Designing a minibinder against ParE

The target was the plasmid stabilization system protein ParE from the Telluria group.

Target sequence: MRLLISRRAACDLDEIAGYIARHNLQRAASFVVELRQQCQALTRMPLAFRARSDVFPGLRICSYQRYLILYRAEGGAVHVLRIAHSARDLRALLQ

Starting binder sequence: NKKKMVRYSIIFALIHLGPGSGFNFLSSKLGDFDEDEFEDIKKKAKNNDKKDIEEILKKLEKIADKLEELKLEDEFNELFEKKVESQ

Nothing here was tested at the bench: all structures and all effects on binding are a model's predictions.

Mutant 1. The edits were A13M/I56L/F80D. In the starting design, which served as the current lead, binder A13 lay against target V32, I56 against target L25, and F80 against target R36. Carrying these edits, the binder was predicted to bind worse than the current lead. The model could not place it reliably, so its new contacts were unknown. Methionine may have crowded a site that held only a methyl group, or aspartate may have given up useful aromatic packing, but the three effects could not be separated. The edits were dropped.

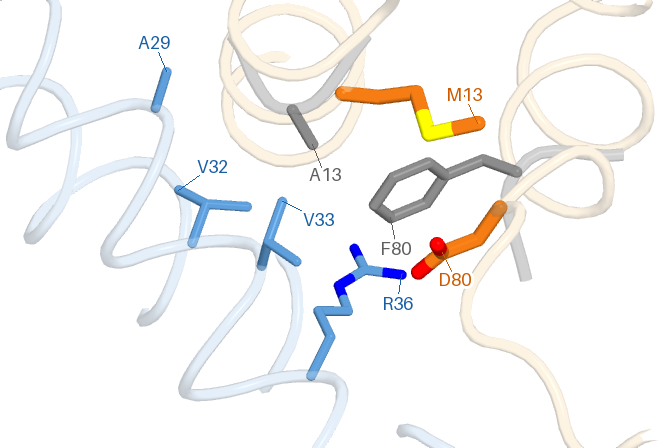
A13M and F80D laid onto the earlier design's pose near target A29, V32, V33 and R36, with old side chains gray, new ones orange and target residues blue. Here and below, any dashes link polar atoms that lie close in one sampled model; some don't hold up in repeat predictions, and the text doesn't count them.

Mutant 2. In S9A/E81N/V84F, binder S9 had touched target D14 and V32 and hydrogen-bonded to D14 through its backbone. Binder E81 had formed a salt bridge with target R36, and V84 had rested on target R36 and Q37. Against the current lead, predicted binding was weaker, and no dependable pose emerged. Neutral asparagine cannot form a salt bridge, which was one plausible cost, although either of the other edits could have contributed. None was kept.

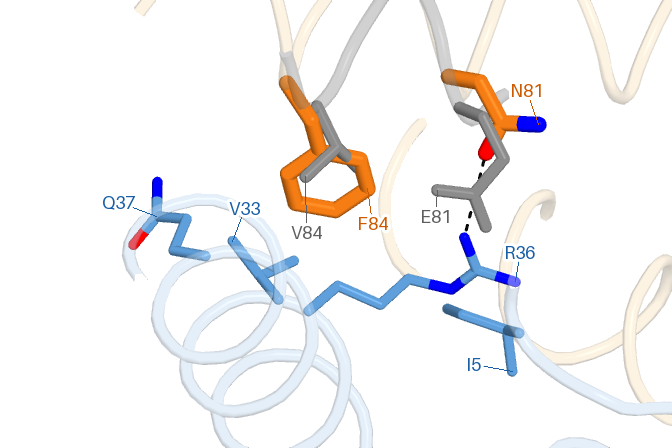
V84F and E81N with target I5, V33, R36 and Q37.

Mutant 3. E85Q changed a residue in binder helix 5 that only grazed target Q40. When we introduced it, what we saw was steady predicted binding, though the pose was too uncertain to read. Glutamine keeps the size of glutamate while removing its charge, so the result suggested that this peripheral charge mattered little. The current lead stayed as it was.

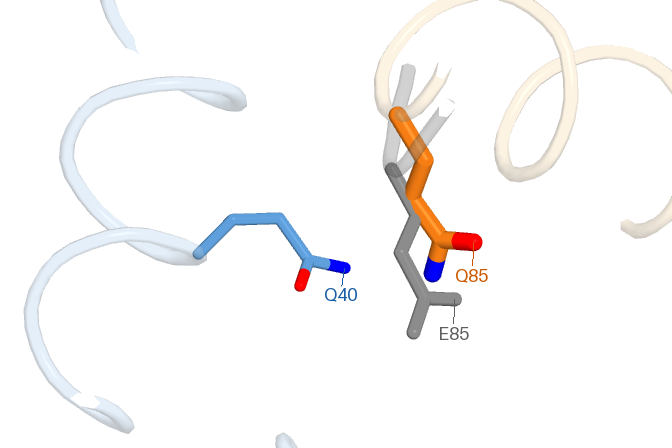
E85Q with target Q40.

Mutant 4. N48H altered a binder loop residue that packed against target N24 and hydrogen-bonded to the backbone of target L25. On a quick pass, the edit seemed to hurt predicted binding, and the model settled on no trustworthy arrangement. A hydrogen bond to a backbone demands a particular reach and angle, and the bulkier histidine ring probably could not copy those of the asparagine amide. N48 was retained.

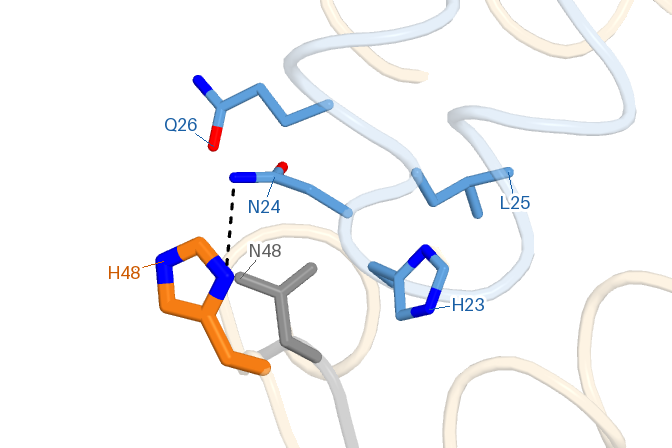
N48H with target H23, N24, L25 and Q26.

Mutant 5. V6I/Y8R/S9A covered the start of binder helix 1 and the loop before it. V6 had packed on target A10 and C11, and Y8 had brushed target D14. S9 had touched target D14 and V32, and both V6 and S9 had made backbone hydrogen bonds to D14. As a variant of the current lead, this mutant was a weaker predicted binder, with no reliable pose. It shared S9A with mutant 2, but that edit was never made alone and could not be assigned the blame. All three edits were set aside.

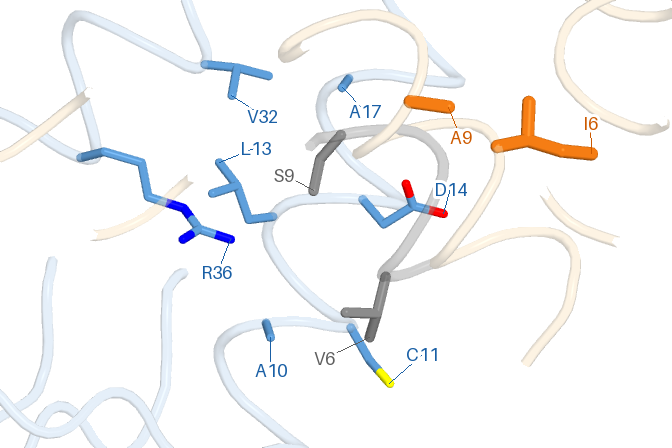
S9A and V6I laid onto the earlier design's pose, with target A10, C11, L13, D14, A17, V32 and R36.

Mutant 6. A45V enlarged a residue in binder helix 3 that sat against target L25. Carrying it, the binder was predicted to bind far better than the current lead. V45 still packed on L25, but the whole pose shifted. Binder M5 reached target C11, binder R7 formed a salt bridge with target D14, and binder Y8 met target G18. Meanwhile, binder V6 left target C11, F12 left target L25, and L17 left target V33. Valine's extra methyl groups probably fitted the leucine better and helped reseat the binder, so the gain may have come partly from distant contacts. This mutant became the current lead.

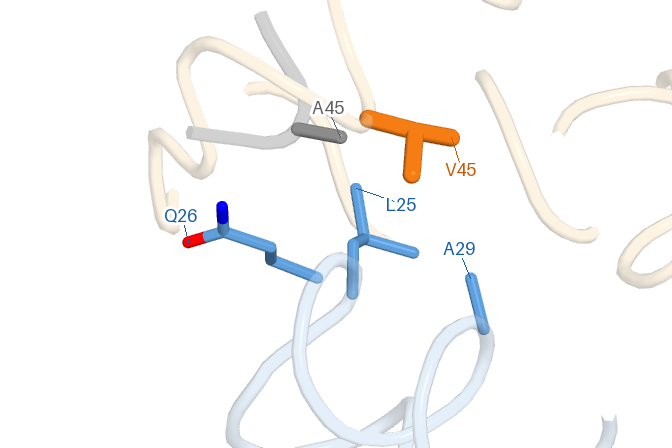
A45V with target L25, Q26 and A29.

Mutant 7. The edits were M5S/I11L/L57Q. Binder M5 had packed on target C11, I11 in helix 1 had no consistent target partner, and L57 in helix 4 had skimmed target A21 and R22. Against the current lead, predicted binding was far stronger, and the pose moved again. S5 hydrogen-bonded to target R7 and packed on A10 and C11. L11 lay against target L25 and A29, while Q57 only brushed target G18, A21 and R22. The backbone of binder K3 bonded to target R7, and binder R7 added hydrogen bonds to target D14 as binder S9 lost its hold on L13 and D14. A small hydroxyl side chain plausibly suited the arginine, and leucine the nonpolar patch, but no edit could be credited alone. All three were carried forward in the current lead.

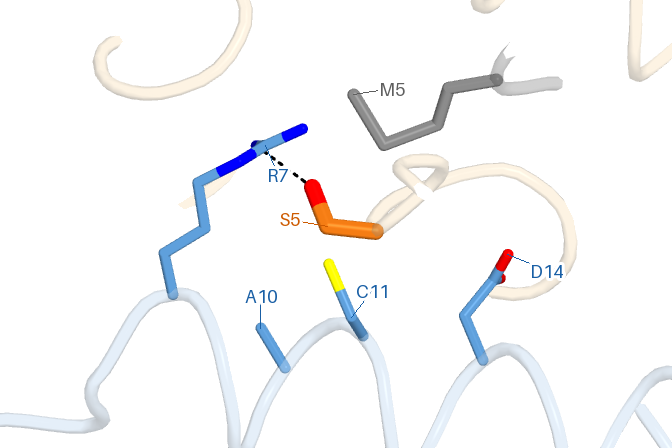
M5S with the old binder laid onto the new pose, beside target R7, A10, C11 and D14.

Mutant 8. K4E reversed the charge of a binder loop residue that made only glancing contact with target C11 and D14. When we introduced it, the model gave much looser binding and no credible pose. The target's D14 and E15 are both acidic, so a glutamate nearby may have been repelled where lysine had been attracted. Charges act over a distance, and a residue can matter with little direct contact. K4 was kept.

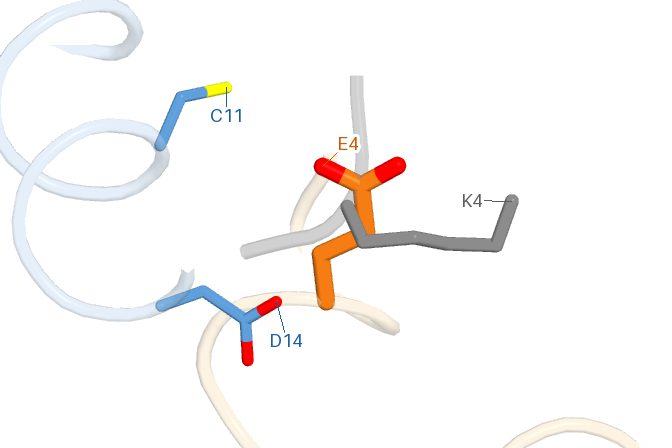
K4E with target C11 and D14.

Mutant 9. V84L lengthened a side chain in binder helix 5 that now packed on target V33. On a quick pass, it seemed neutral for predicted binding. L84 kept the contact with V33 and also reached target R36. The site apparently accepted either aliphatic residue, and the added contact brought no clear benefit. The current lead kept its valine.

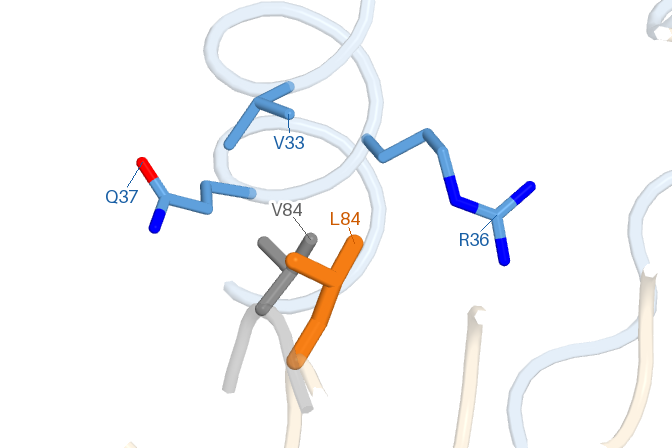
V84L with target V33, R36 and Q37.

Mutant 10. S9H replaced a serine in binder helix 1 that by this stage only lightly touched target V32 and R36. As a variant of the current lead, it was expected to be a much weaker binder, and it could not be positioned with confidence. The serine's faint contacts did not explain so large a loss. One possibility was that the site had room for a small side chain but not for a ring. The edit was discarded.

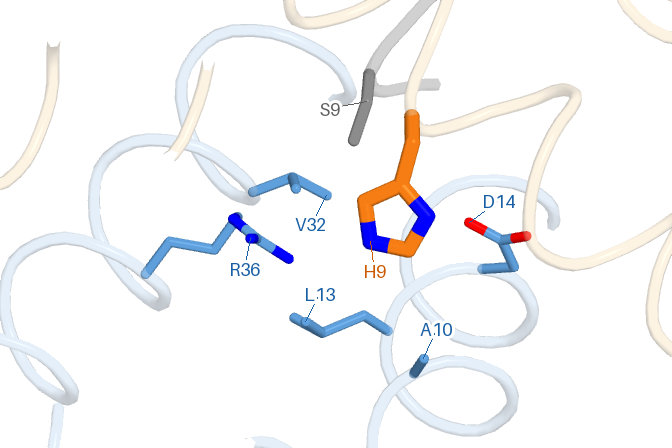
S9H with target A10, L13, D14, V32 and R36.

Mutant 11. Y8F removed the hydroxyl from binder Y8, which packed on target A17, G18, A21 and A28 and hydrogen-bonded to target D14 through its backbone. Carrying it, the binder was predicted to bind far worse than the current lead. F8 kept that packing and added target V32, but the backbone bond to D14 was no longer seen. Binder K3 and S5 also lost their hydrogen bonds to target R7, and S5 left C11. The hydroxyl had no identified target partner, so the contacts did not show why it mattered. It may have helped set the ring's position, and with it the neighboring loop. Y8 stayed.

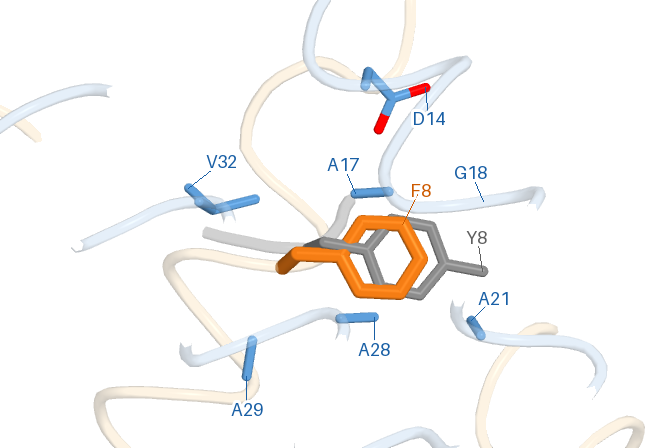
Y8F with target D14, A17, G18, A21, A28, A29 and V32.

Mutant 12. Y8A cut the same tyrosine, with its ring against target A17, G18, A21 and A28, back to a methyl group. Against the current lead, computed binding was far weaker, with no well-defined pose. Alanine and glycine leave a shallow surface that a large flat side chain can cover, and A8 presumably left it bare. Taken with Y8F, this suggested that the site needed the whole tyrosine, which was again retained.

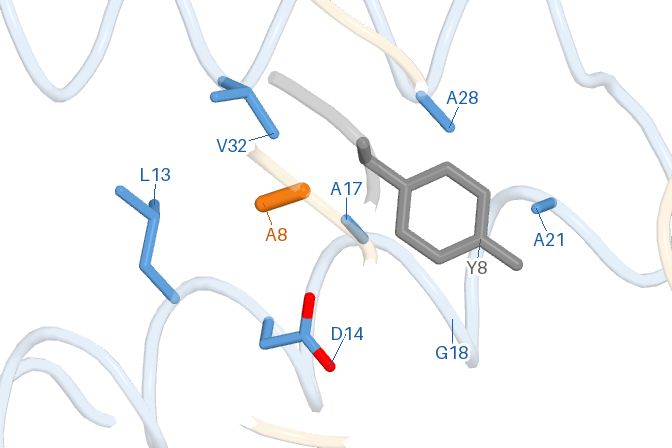
Y8A with target L13, D14, A17, G18, A21, A28 and V32.

Mutant 13. N48S shortened the binder loop asparagine, which still packed on target N24 and bonded to the backbone of target L25. When we introduced it, what we saw was looser predicted binding. S48 made neither interaction and merely grazed L25. Elsewhere, binder R7 lost its hydrogen bond to the backbone of target D14, and binder Y8 left target A28. Serine was probably too short, just as histidine had probably been the wrong shape. The edit was not adopted.

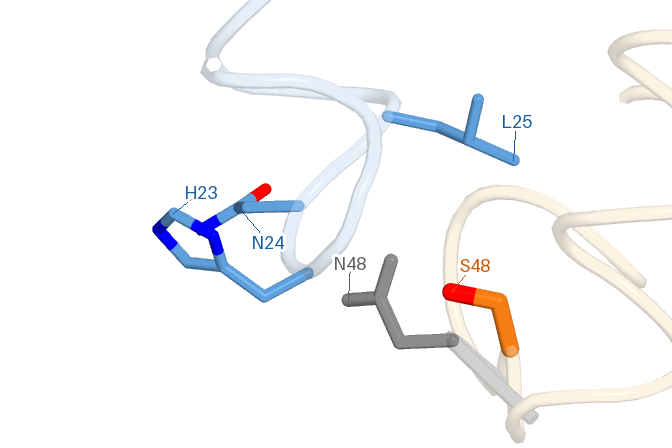
N48S with target H23, N24 and L25.

Mutant 14. L11Y placed an aromatic residue in binder helix 1, where leucine had nestled against target L25 and A29. On a quick pass, it seemed to hurt predicted binding badly, and the model offered no firm pose. A long, rigid ring with a polar tip was likely a poor match for this compact nonpolar site. L11 remained.

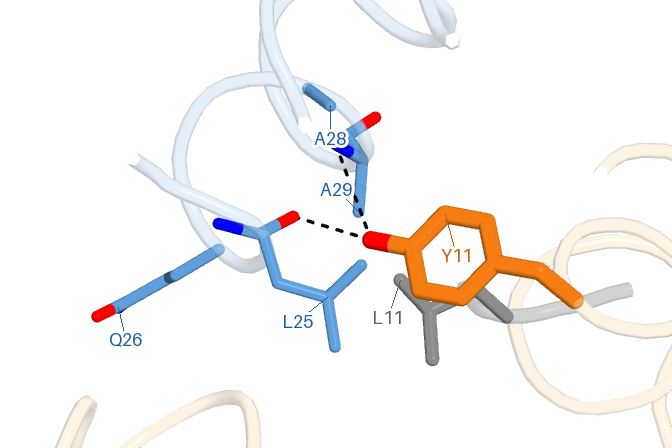
L11Y with target L25, Q26, A28 and A29.

Mutant 15. In K4E/V45A/V84L, binder K4 had brushed target C11 and D14, V45 had packed on target L25 and Q26, and V84 on target V33. As a variant of the current lead, this mutant was a far weaker predicted binder. E4 just touched D14, A45 kept L25 but not Q26, and L84 stayed on V33. Binder N48 gained contact with target H23, but binder K3 and S5 lost their hydrogen bonds to target R7, and binder R7 lost its bond to the backbone of target D14. K4E alone had caused a large predicted loss and could have accounted for this one, though undoing A45V may have added to it. Nothing was carried forward.

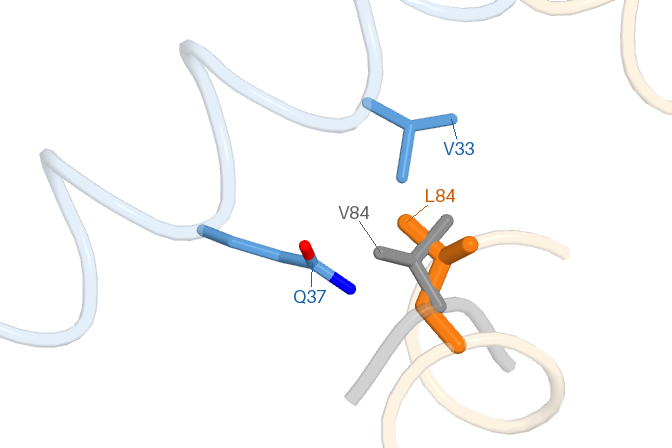
V84L with target V33 and Q37.

Mutant 16. In K4E/S9H/I15L, each old binder residue had made only light contact: K4 with target C11 and D14, S9 with target V32 and R36, and I15 with target A29. Carrying these edits, the binder was predicted to bind far worse than the current lead, and its placement was unresolved. K4E and S9H had each been very costly alone, so the result said little about I15L. The current lead was unchanged.

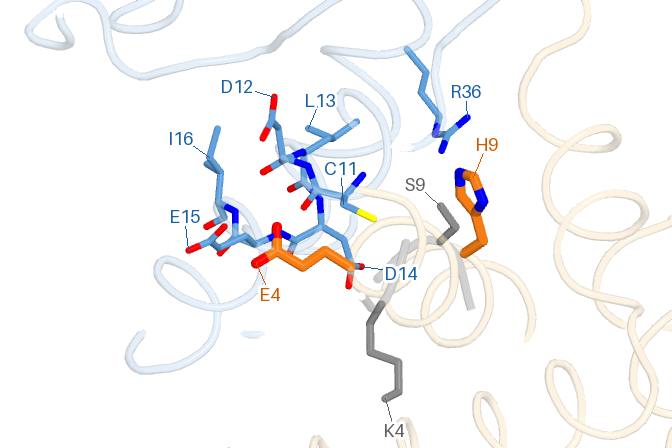
K4E and S9H laid onto the earlier design's pose, with target C11, D12, L13, D14, E15, I16 and R36.

The best design overall was mutant 7, which differed from the start by M5S/I11L/A45V/L57Q. It was predicted to bind far better than the starting design, and its interface was modelled with confidence.

Final binder sequence: NKKKSVRYSILFALIHLGPGSGFNFLSSKLGDFDEDEFEDIKKKVKNNDKKDIEEIQKKLEKIADKLEELKLEDEFNELFEKKVESQ

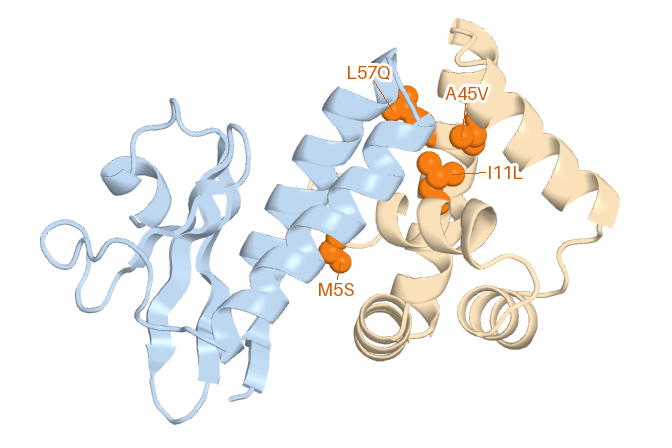
The whole final complex, with the target pale blue, the binder pale orange and the side chains that differ from the start as orange spheres.

Around target L25, the predictions favored aliphatic side chains of moderate size. These were valine rather than alanine at binder position 45 and leucine rather than tyrosine at 11, supported by I53 and I56. They also favored asparagine at binder 48, bonding to the L25 backbone, and tyrosine at binder 8, covering target A17, G18, A21 and A28.

The favored design met the target's charges with polar partners. Binder R7 paired with target D14, while binder S5, E73 and the backbone of K3 engaged target R7. Binder E81 paired with target R36 and hydrogen-bonded to Q40, and binder F12, F80 and V84 packed around target V33. Most of these residues were never varied alone, so their roles rested mainly on the modelled structure, although position 84 accepted leucine as readily as valine.

The predictions argued against glutamate at binder 4, histidine at 9, tyrosine at 11, phenylalanine or alanine at 8, and histidine or serine at 48. They favored keeping K4 and the small S9, even though both made little direct contact with the target.